Student: The target is human HMCES, a protein that protects abasic sites in single-stranded DNA.

Its sequence is: CGRTSCHLPRDVLTRACAYQDRRGQQRLPEWRDPDKYCPSYNKSPQSNSPVLLSRLHFEKDADSSERIIAPMRWGLVPSWFKESDPSKLQFNTTNCRSDTVMEKRSFKVPLGKGRRCVVLADGFYEWQRCQGTNQRQPYFIYFPQIKTEKSGSIGAADSPENWEKVWDNWRLLTMAGIFDCWEPPEGGDVLYSYTIITVDSCKGLSDIHHRMPAILDGEEAVSKWLDFGEVSTQEALKLIHPTENITFHAVSSVVNNSRNNTPECLAPV

The starting nanobody is: EVQLVESGGRLVRTGGSLRLSCAASGFDFSTYAMGWFRQAPGKEREVVAAIAKWGTYTTHADFVKGRFTISRDNAKNTVYLQMNSLKPEDTAVYYCAARPYQMYDRPSDYENWGQGTQVTVSS

Backbone model:
């Protein structure tokens, strides 16, 4: 998993993340660093994307079921990293395999500190290798969406009415992540960065790619993954598994160039 | 404190009509999506219909297509289910559910539920 779409305006995204705290109160997540949110149909590693995390990471004695939303860098930079430039990290932290998460120091250490997050996206892209060629077919992969009698066309070039019909009720993909906090040795702001946990693909995706992000399907899973105050690492890891509740469609090669940020990136072909 | 109170469930004959109501209180109704779900004995709860916060979008399950219509009246904080051409297989407890902003089709996606109203369709 190395490419996502997360293009919703901040207010639409925030409303899509409405939730209940443990006391049953309806809430919206509180933003940190909202000016770092860069919506795009075509997000790649090293870019910022919004994640959910527990308020307890920021406020002593906060209710651990309350949520913060913040942009973080995709590609976890471990807190122990010594160089001044995160691009000099000698290993790929875009993803973290679930079967080795407790063996890799870069992931085990922040996970042991309860640094769990939920990575938000419209969906993700994967490239299917075509047999006998170098050609790859990109797919956009996302939660099944409720169908309405006035459904719009995903990715159509486009009127505001069509955009609203498709995206105002879009169910965001919620992926399990681990984050860490790195203090640059020369000073400046703490860098928050995340990795996406991966698992073996479900049967429905196995013809496209052999790995998939660990998807948290529904509010119970999301709440347990976030709530490091009440849910142990051992219990949280039980949430990490493939899901068959996923759908996809083929898209054009426009998405291949990460500088293309248009609805065509996710339009069905 | 979210409260949802269903009413209107009763015994009706096959082919008959019935209108269910769900009165909502304790939240800003206009910002919530609403749904009707049903549960027959021995079966899992399933979506019947859902409606967006402004009534701009609706969805209906295939098994009720053309027979049931969801609607809402934001001035009265009420969502309705008009049920026509009722069949014995429509016999179930019908539940009203609510969630903020977005409508979904699975019971597990909703956290706010009414107590249910029984609908029985006789031969």
């Amino acid at each position: 998993c190395g490419r996502t779409s997360c293009h919703l305006p901040r207010d639409v995204l925030t409303r899509a993340c409405a939730y209940q705290d443990r006391r049953g109160q309806q809430r919206l997540p509180e933003w940190r660093d909202p000016d770092k949110y860069c919506p795009s149909y075509n997000k790649s590693p090293q870019s910022n994307s919004p994640v959910l995390l527990s308020r307890l990471h920021f406020e002593k004695d906060a209710d651990s079921s309350e949520r913060i939303i913040a942009p973080m860098r995709w590609g976890l930079v471990p807190s122990w990293f010594k160089e001044s430039d995160p691009s000099k990290l000698q290993f790929n932290t875009t993803n973290c395999r679930s079967d080795t998460v407790m063996e890799k120091r870069s992931f085990k250490v922040p996970l042991g500190k309860g640094r769990r997050c939920v990575v938000l996206a419209d969906g993700f892209y994967e490239w299917q290798r075509c047999q006998g060629t170098n050609q790859r077919q990109p797919y956009f992969i996302y939660f099944p969406q409720i169908k309405t009698e006035k459904s719009g066309s995903i990715g159509a070039a486009d009127s505001p009415e069509n955009w609203e019909k498709v995206w105002d009720n879009w169910r965001l993909l919620t992926m399990a992540g681990i984050f860490d906090c790195w203090e640059p040795p020369e000073g400046g702001d703490v860098l928050y960065s995340y990795t996406i946990i991966t698992v073996d693909s479900c049967k429905g995706l196995s013809d496209i790619h052999h790995r998939m992000p660990a998807i948290l399907d529904g509010e119970e899973a999301v709440s347990k993954w976030l709530d490091f105050g009440e849910v142990s690492t051992q219990e949280a890891l039980k949430l990490i598994h493939p899901t068959e509740n996923i759908t996809f469609h083929a898209v054009s090669s426009v998405v291949n160039n990460s500088r293309n940020n248009t609805p065509e990136c996710l339009a069905p072909v | 404190e979210v409260q949802l109170v269903e009413s209107g469930g009763r015994l009706v004959r096959t082919g008959g009509s019935l209108r269910l109501s769900c009165a909502a209180s304790g939240f800003d109704f206009s910002t919530y999506a609403m749904g009707w779900f049903r549960q027959a004995p021995g079966k899992e709860r399933e979506v019947v219909a859902a409606i967006a916060k402004w009534g701009t979008y609706t969805t209906h399950a295939d098994f009720v297509k053309g027979r049931f219509t969801i609607s809402r009246d934001n001035a009265k904080n009420t969502v309705y289910l008009q049920m026509n051409s009722l069949k014995p297989e429509d016999t179930a407890v019908y539940y009203c559910a609510a969630r903020p902003y977005q409508m979904y089709d699975r019971p597990s996606d909703y956290e706010n539920w009414g107590q249910g109203t029984q609908v029985t369709v006789s031969s």

Where does the nanobody sit?

Tutor: On a surface made largely of loops. Its CDR2 lies along target residues Ile146 to Glu149, while CDR3 reaches Asn169 to Arg171, Asp217 and a patch including Ala18, Gln20 and Gln26. Numbering runs sequentially along each chain, without an antibody scheme. All complexes here are computer models, and the outcomes are predicted from them rather than measured.

Student: In CDR2, Tyr57 rests against target Thr148 and Lys165 and hydrogen-bonds to the Lys165 backbone. What does Tyr57→Met do?

Tutor: It is expected to enhance affinity greatly, and this mutant becomes the working design. Met57 keeps the Thr148 contact and meets target Asn169, giving up the hydrogen bond. A flexible, nonpolar side chain may fit here more easily than a rigid ring.

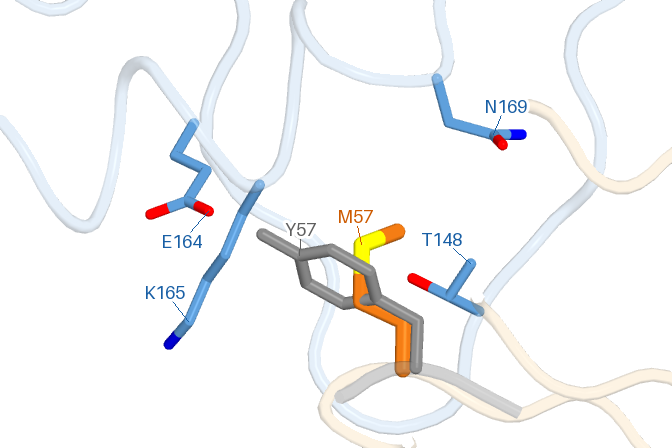
Tyr57→Met, with the old side chain gray, the new one orange, and target Thr148, Glu164, Lys165 and Asn169 blue. In every panel, a dashed line is a polar contact in that particular model; the text follows the consensus of the predictions, so the two can differ.

Student: Nearby, binder Thr59 touches target Ile146 and hydrogen-bonds to the backbone of Lys147. How about Thr59→Arg?

Tutor: Predicted affinity is about the same, so threonine stays. Arg59 lies against target Ile146 and Lys147, and its backbone bonds to Glu149, but the Lys147 hydrogen bond is gone. The gains and losses may cancel.

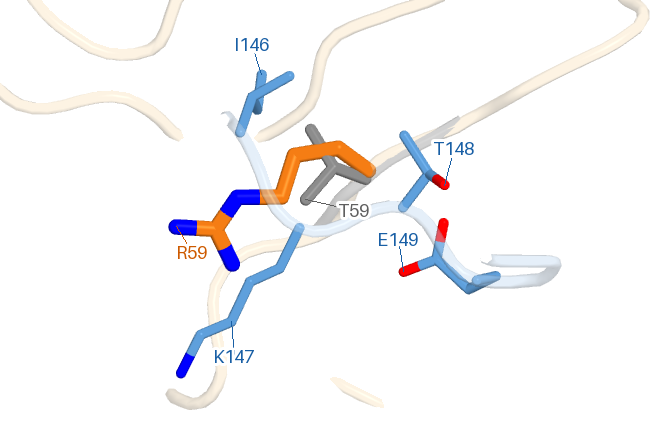
Thr59→Arg beside target Ile146, Lys147, Thr148 and Glu149.

Student: And Thr59→Val, starting from those same contacts?

Tutor: Again, affinity is expected to hold steady, and the working design is unchanged. Valine touches target Ile146 and Thr148 but has no hydroxyl to offer Lys147. Extra packing perhaps makes up for that.

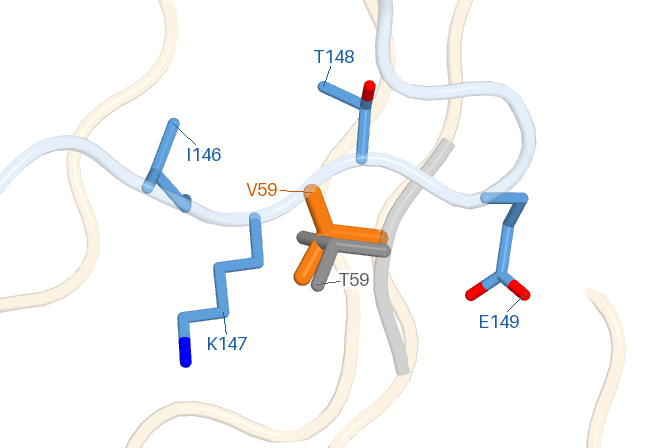
Thr59→Val with target residues Ile146 to Glu149.

Student: In CDR3, Gln102 contacts target Ala16 and Asn169 and bonds to the Trp170 backbone. What happens with Gln102→Arg?

Tutor: That is expected to reduce affinity, so glutamine is kept. Arginine retains both packing partners but bonds instead to the backbones of target Val12, Trp167 and Asp168. Added hydrogen bonds need not help: tucking in a larger, charged group may cost more than they return.

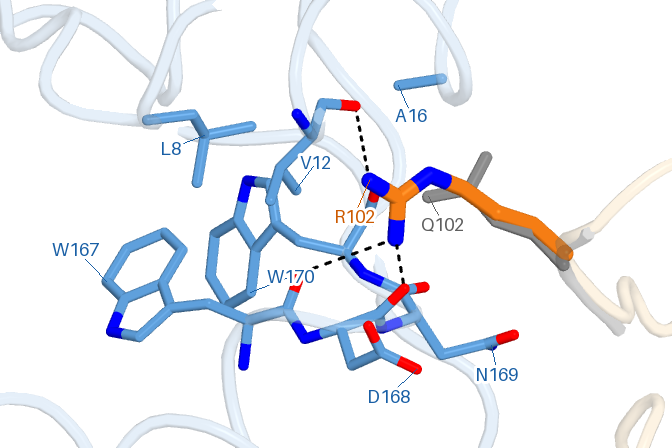
Gln102→Arg among target Val12, Ala16 and Trp167 to Trp170.

Student: Back at binder Thr59, against target Ile146 and the Lys147 backbone, what about Thr59→His?

Tutor: Enhanced affinity is expected, and His59 joins the working design. It makes the same contacts as threonine, so those alone don't explain the gain. Possibly its ring covers Ile146 better while still supplying the hydrogen bond.

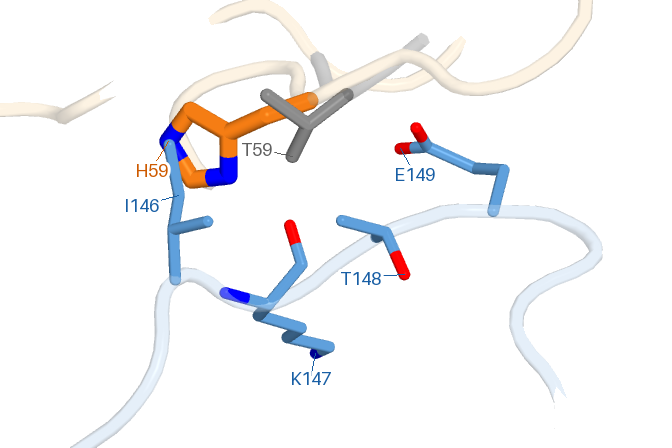
Thr59→His next to target Ile146, Lys147, Thr148 and Glu149.

Student: Glu111 in CDR3 now leans on target Gln20 and hydrogen-bonds to both Gln20 and Gln26. How does Glu111→Asn fare?

Tutor: It is expected to leave affinity much as it is, and is not carried forward. Asn111 keeps only the Gln20 interactions. Elsewhere, binder Lys53 loses its salt bridge to target Asp168, and binder Met57 parts from Asn169. The negative charge at 111 appears dispensable.

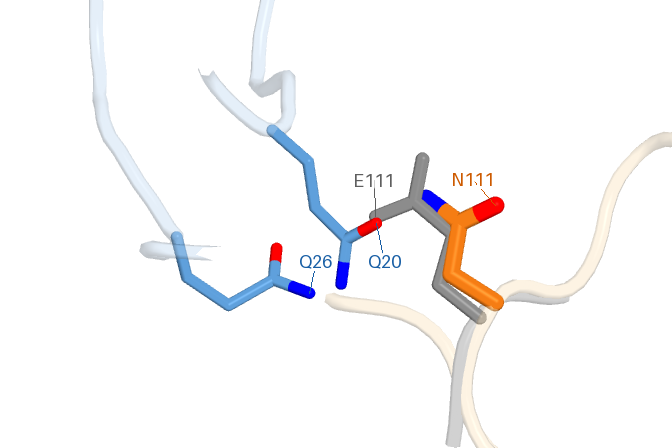
Glu111→Asn with target Gln20 and Gln26.

Student: What if that glutamate, bonded to both glutamines, turns nonpolar with Glu111→Leu?

Tutor: No real change in affinity is predicted, so the working design stands. Leucine rests against both glutamines, while binder Asn112 gains a hydrogen bond to target Gln26 and binder Thr56 gains one to target Glu164. These may offset the lost bonds.

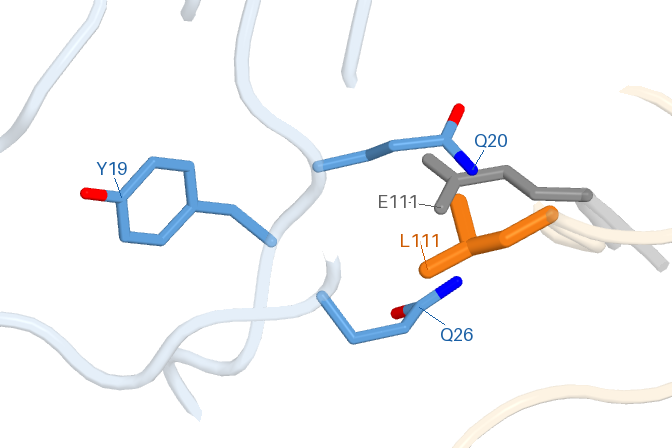
Glu111→Leu near target Tyr19, Gln20 and Gln26.

Student: Binder His59 touches target Ile146 and bonds to the Lys147 backbone. What follows from His59→Gln?

Tutor: This substitution is expected to reduce affinity sharply, so histidine remains. Gln59 keeps Ile146 but loses the hydrogen bond. Valine and arginine lack that bond too, yet match threonine, so it is unlikely to be the whole reason. Here binder Thr58 also loses its backbone pairing with target Glu149, and binder Met57 changes partners, suggesting a wider disturbance of CDR2.

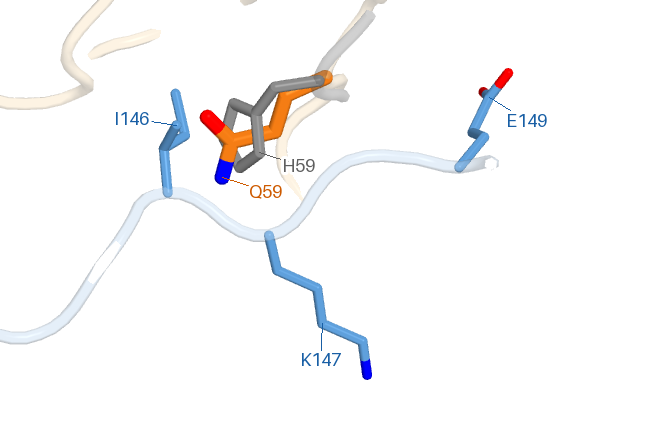
His59→Gln alongside target Ile146, Lys147 and Glu149.

Student: And Glu111→Gln, where the binder's glutamate bonds to target Gln20 and Gln26?

Tutor: It is expected to enhance affinity slightly, and enters the working design. Gln111 simply rests on Gln20, which now bonds to binder Asn112. The Lys53 salt bridge and some Met57 packing are lost from the binder. Removing a negative charge near target Glu219 might help, but asparagine and leucine do that without benefit, so glutamine's shape would have to matter too.

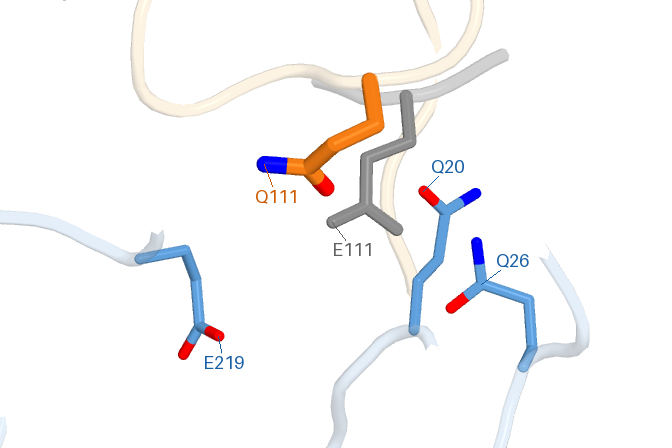
Glu111→Gln with target Gln20, Gln26 and Glu219.

Student: Trp54 in CDR2 has no lasting contact with the target. What does Trp54→His do?

Tutor: Affinity is expected to stay level, and the substitution is left out. Histidine makes no stable contact either. Binder Lys53 and Asp62 gain salt bridges to target Asp168 and Lys147, perhaps balanced by losses such as the bond from binder Asn112 to Gln20.

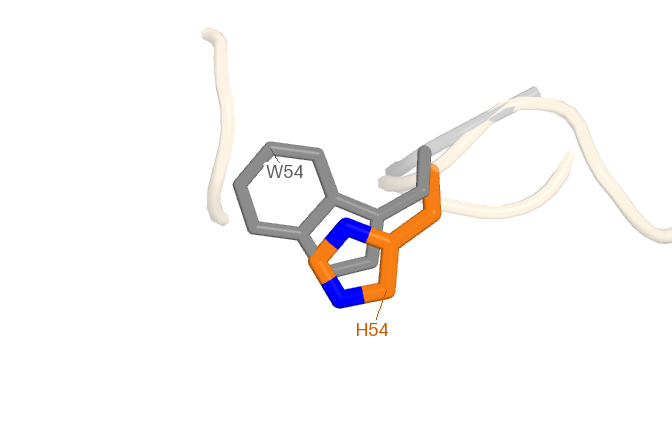
Trp54→His, with no target residue close enough to draw.

Student: And Trp54→Asn, at that same noncontacting position?

Tutor: A slight enhancement of affinity is expected, so the working design takes Asn54. It also stays clear of the target, and direct contacts don't explain the result. Binder Lys53 no longer sits near the like-charged target Arg15, but that is equally true of the histidine mutant.

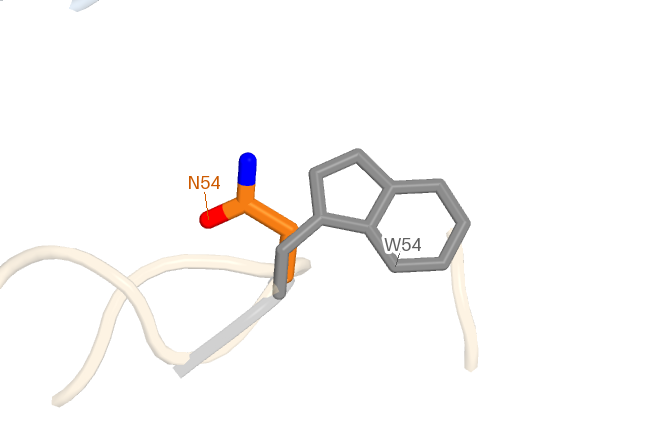
Trp54→Asn, with no target residue within drawing range.

Student: Binder Thr58 pairs backbone to backbone with target Glu149. What about Thr58→Gln?

Tutor: Predicted affinity hardly moves, and threonine is retained. Gln58 makes the same backbone bond, while contacts elsewhere come and go. That fits a position working mainly through its main chain.

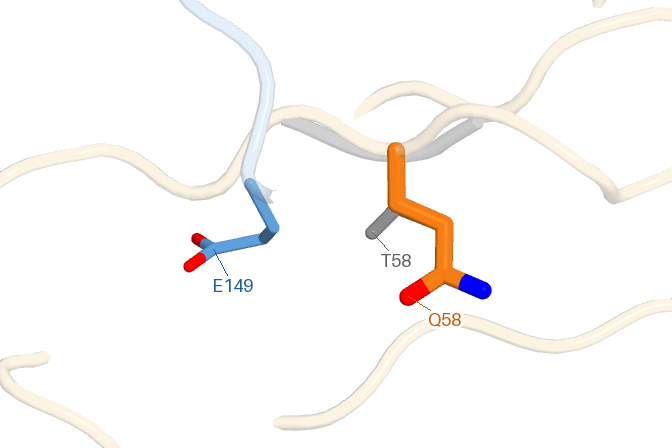
Thr58→Gln beside target Glu149.

Student: Binder Met57 now touches only target Thr148. How does Met57→Tyr fare in this setting?

Tutor: It is expected to reduce affinity, so methionine stays. Tyrosine contacts target Thr148 and Lys165, and some contacts appear elsewhere, but binder His60 loses its backbone bond to target Glu149. As in the earlier comparison, the ring seems to fit less comfortably.

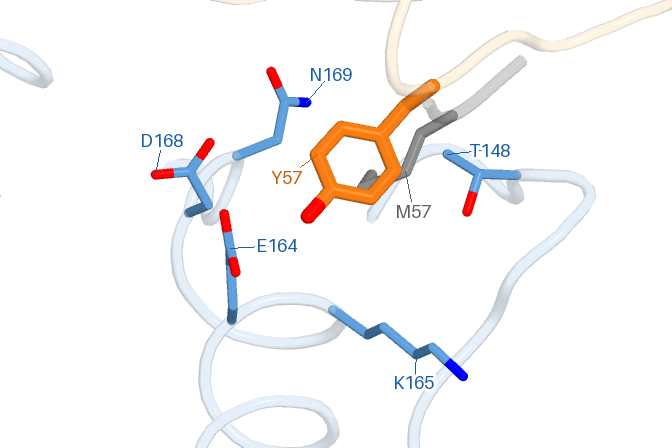
Met57→Tyr among target Thr148, Glu164, Lys165, Asp168 and Asn169.

Student: Met103 in CDR3 lies against target Ile146 and Thr148, and its backbone bonds to Asn169. What comes of Met103→Tyr?

Tutor: Reduced affinity is expected, and the mutant is set aside. Tyr103 keeps those contacts and adds packing against Asn169, but binder His60 loses its hydrogen bonds to target Glu149. The bulkier ring may nudge that target loop out of alignment.

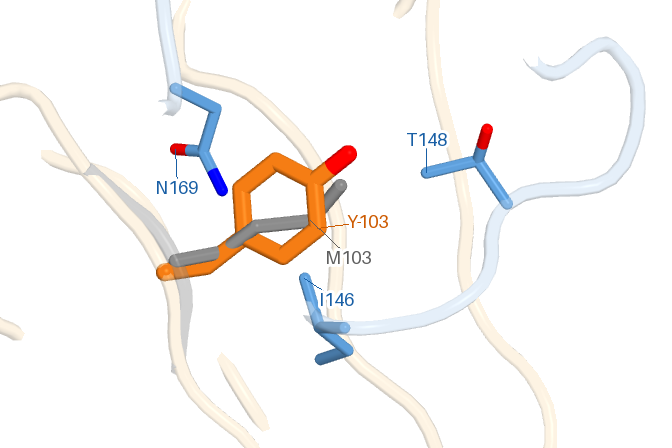
Met103→Tyr with target Ile146, Thr148 and Asn169.

Student: Which design comes out best overall?

Tutor: The one with Trp54→Asn + Tyr57→Met + Thr59→His + Glu111→Gln. Together these are expected to enhance affinity greatly over the start, and the interface is modeled with confidence.

Its sequence is: EVQLVESGGRLVRTGGSLRLSCAASGFDFSTYAMGWFRQAPGKEREVVAAIAKNGTMTHHADFVKGRFTISRDNAKNTVYLQMNSLKPEDTAVYYCAARPYQMYDRPSDYQNWGQGTQVTVSS

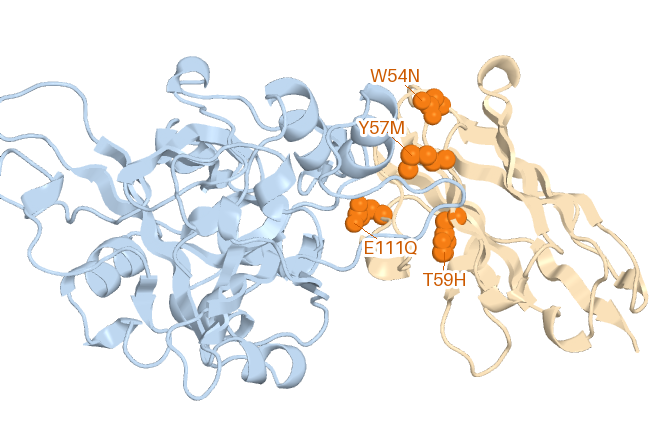
The whole final complex, with the target pale blue, the binder pale orange and side chains that differ from the start as orange spheres.

Student: So what does this target want from a binder?

Tutor: Along the target loop from Ile146 to Glu149, the predictions favor flexible, nonpolar methionines at binder positions 57 and 103, and a histidine at 59 that both packs and hydrogen-bonds. Binder Thr58 and His60 hold on to Glu149.

In CDR3, they favor neutral glutamine at 102, reaching the target's Trp170 backbone, and mildly prefer glutamine at the tolerant position 111. Off the interface, asparagine at binder position 54 has a slight edge. Binder Pro100 and Tyr101 cover target Ala18, while binder Arg106 and Asp109 form salt bridges with target Asp217 and Arg171, though no substitution tests these four.

The predictions argue against tyrosine at 57 or 103, arginine at 102 and especially glutamine at 59. They seem to reward an undisturbed pairing with the target's Glu149 loop more than simply adding contacts.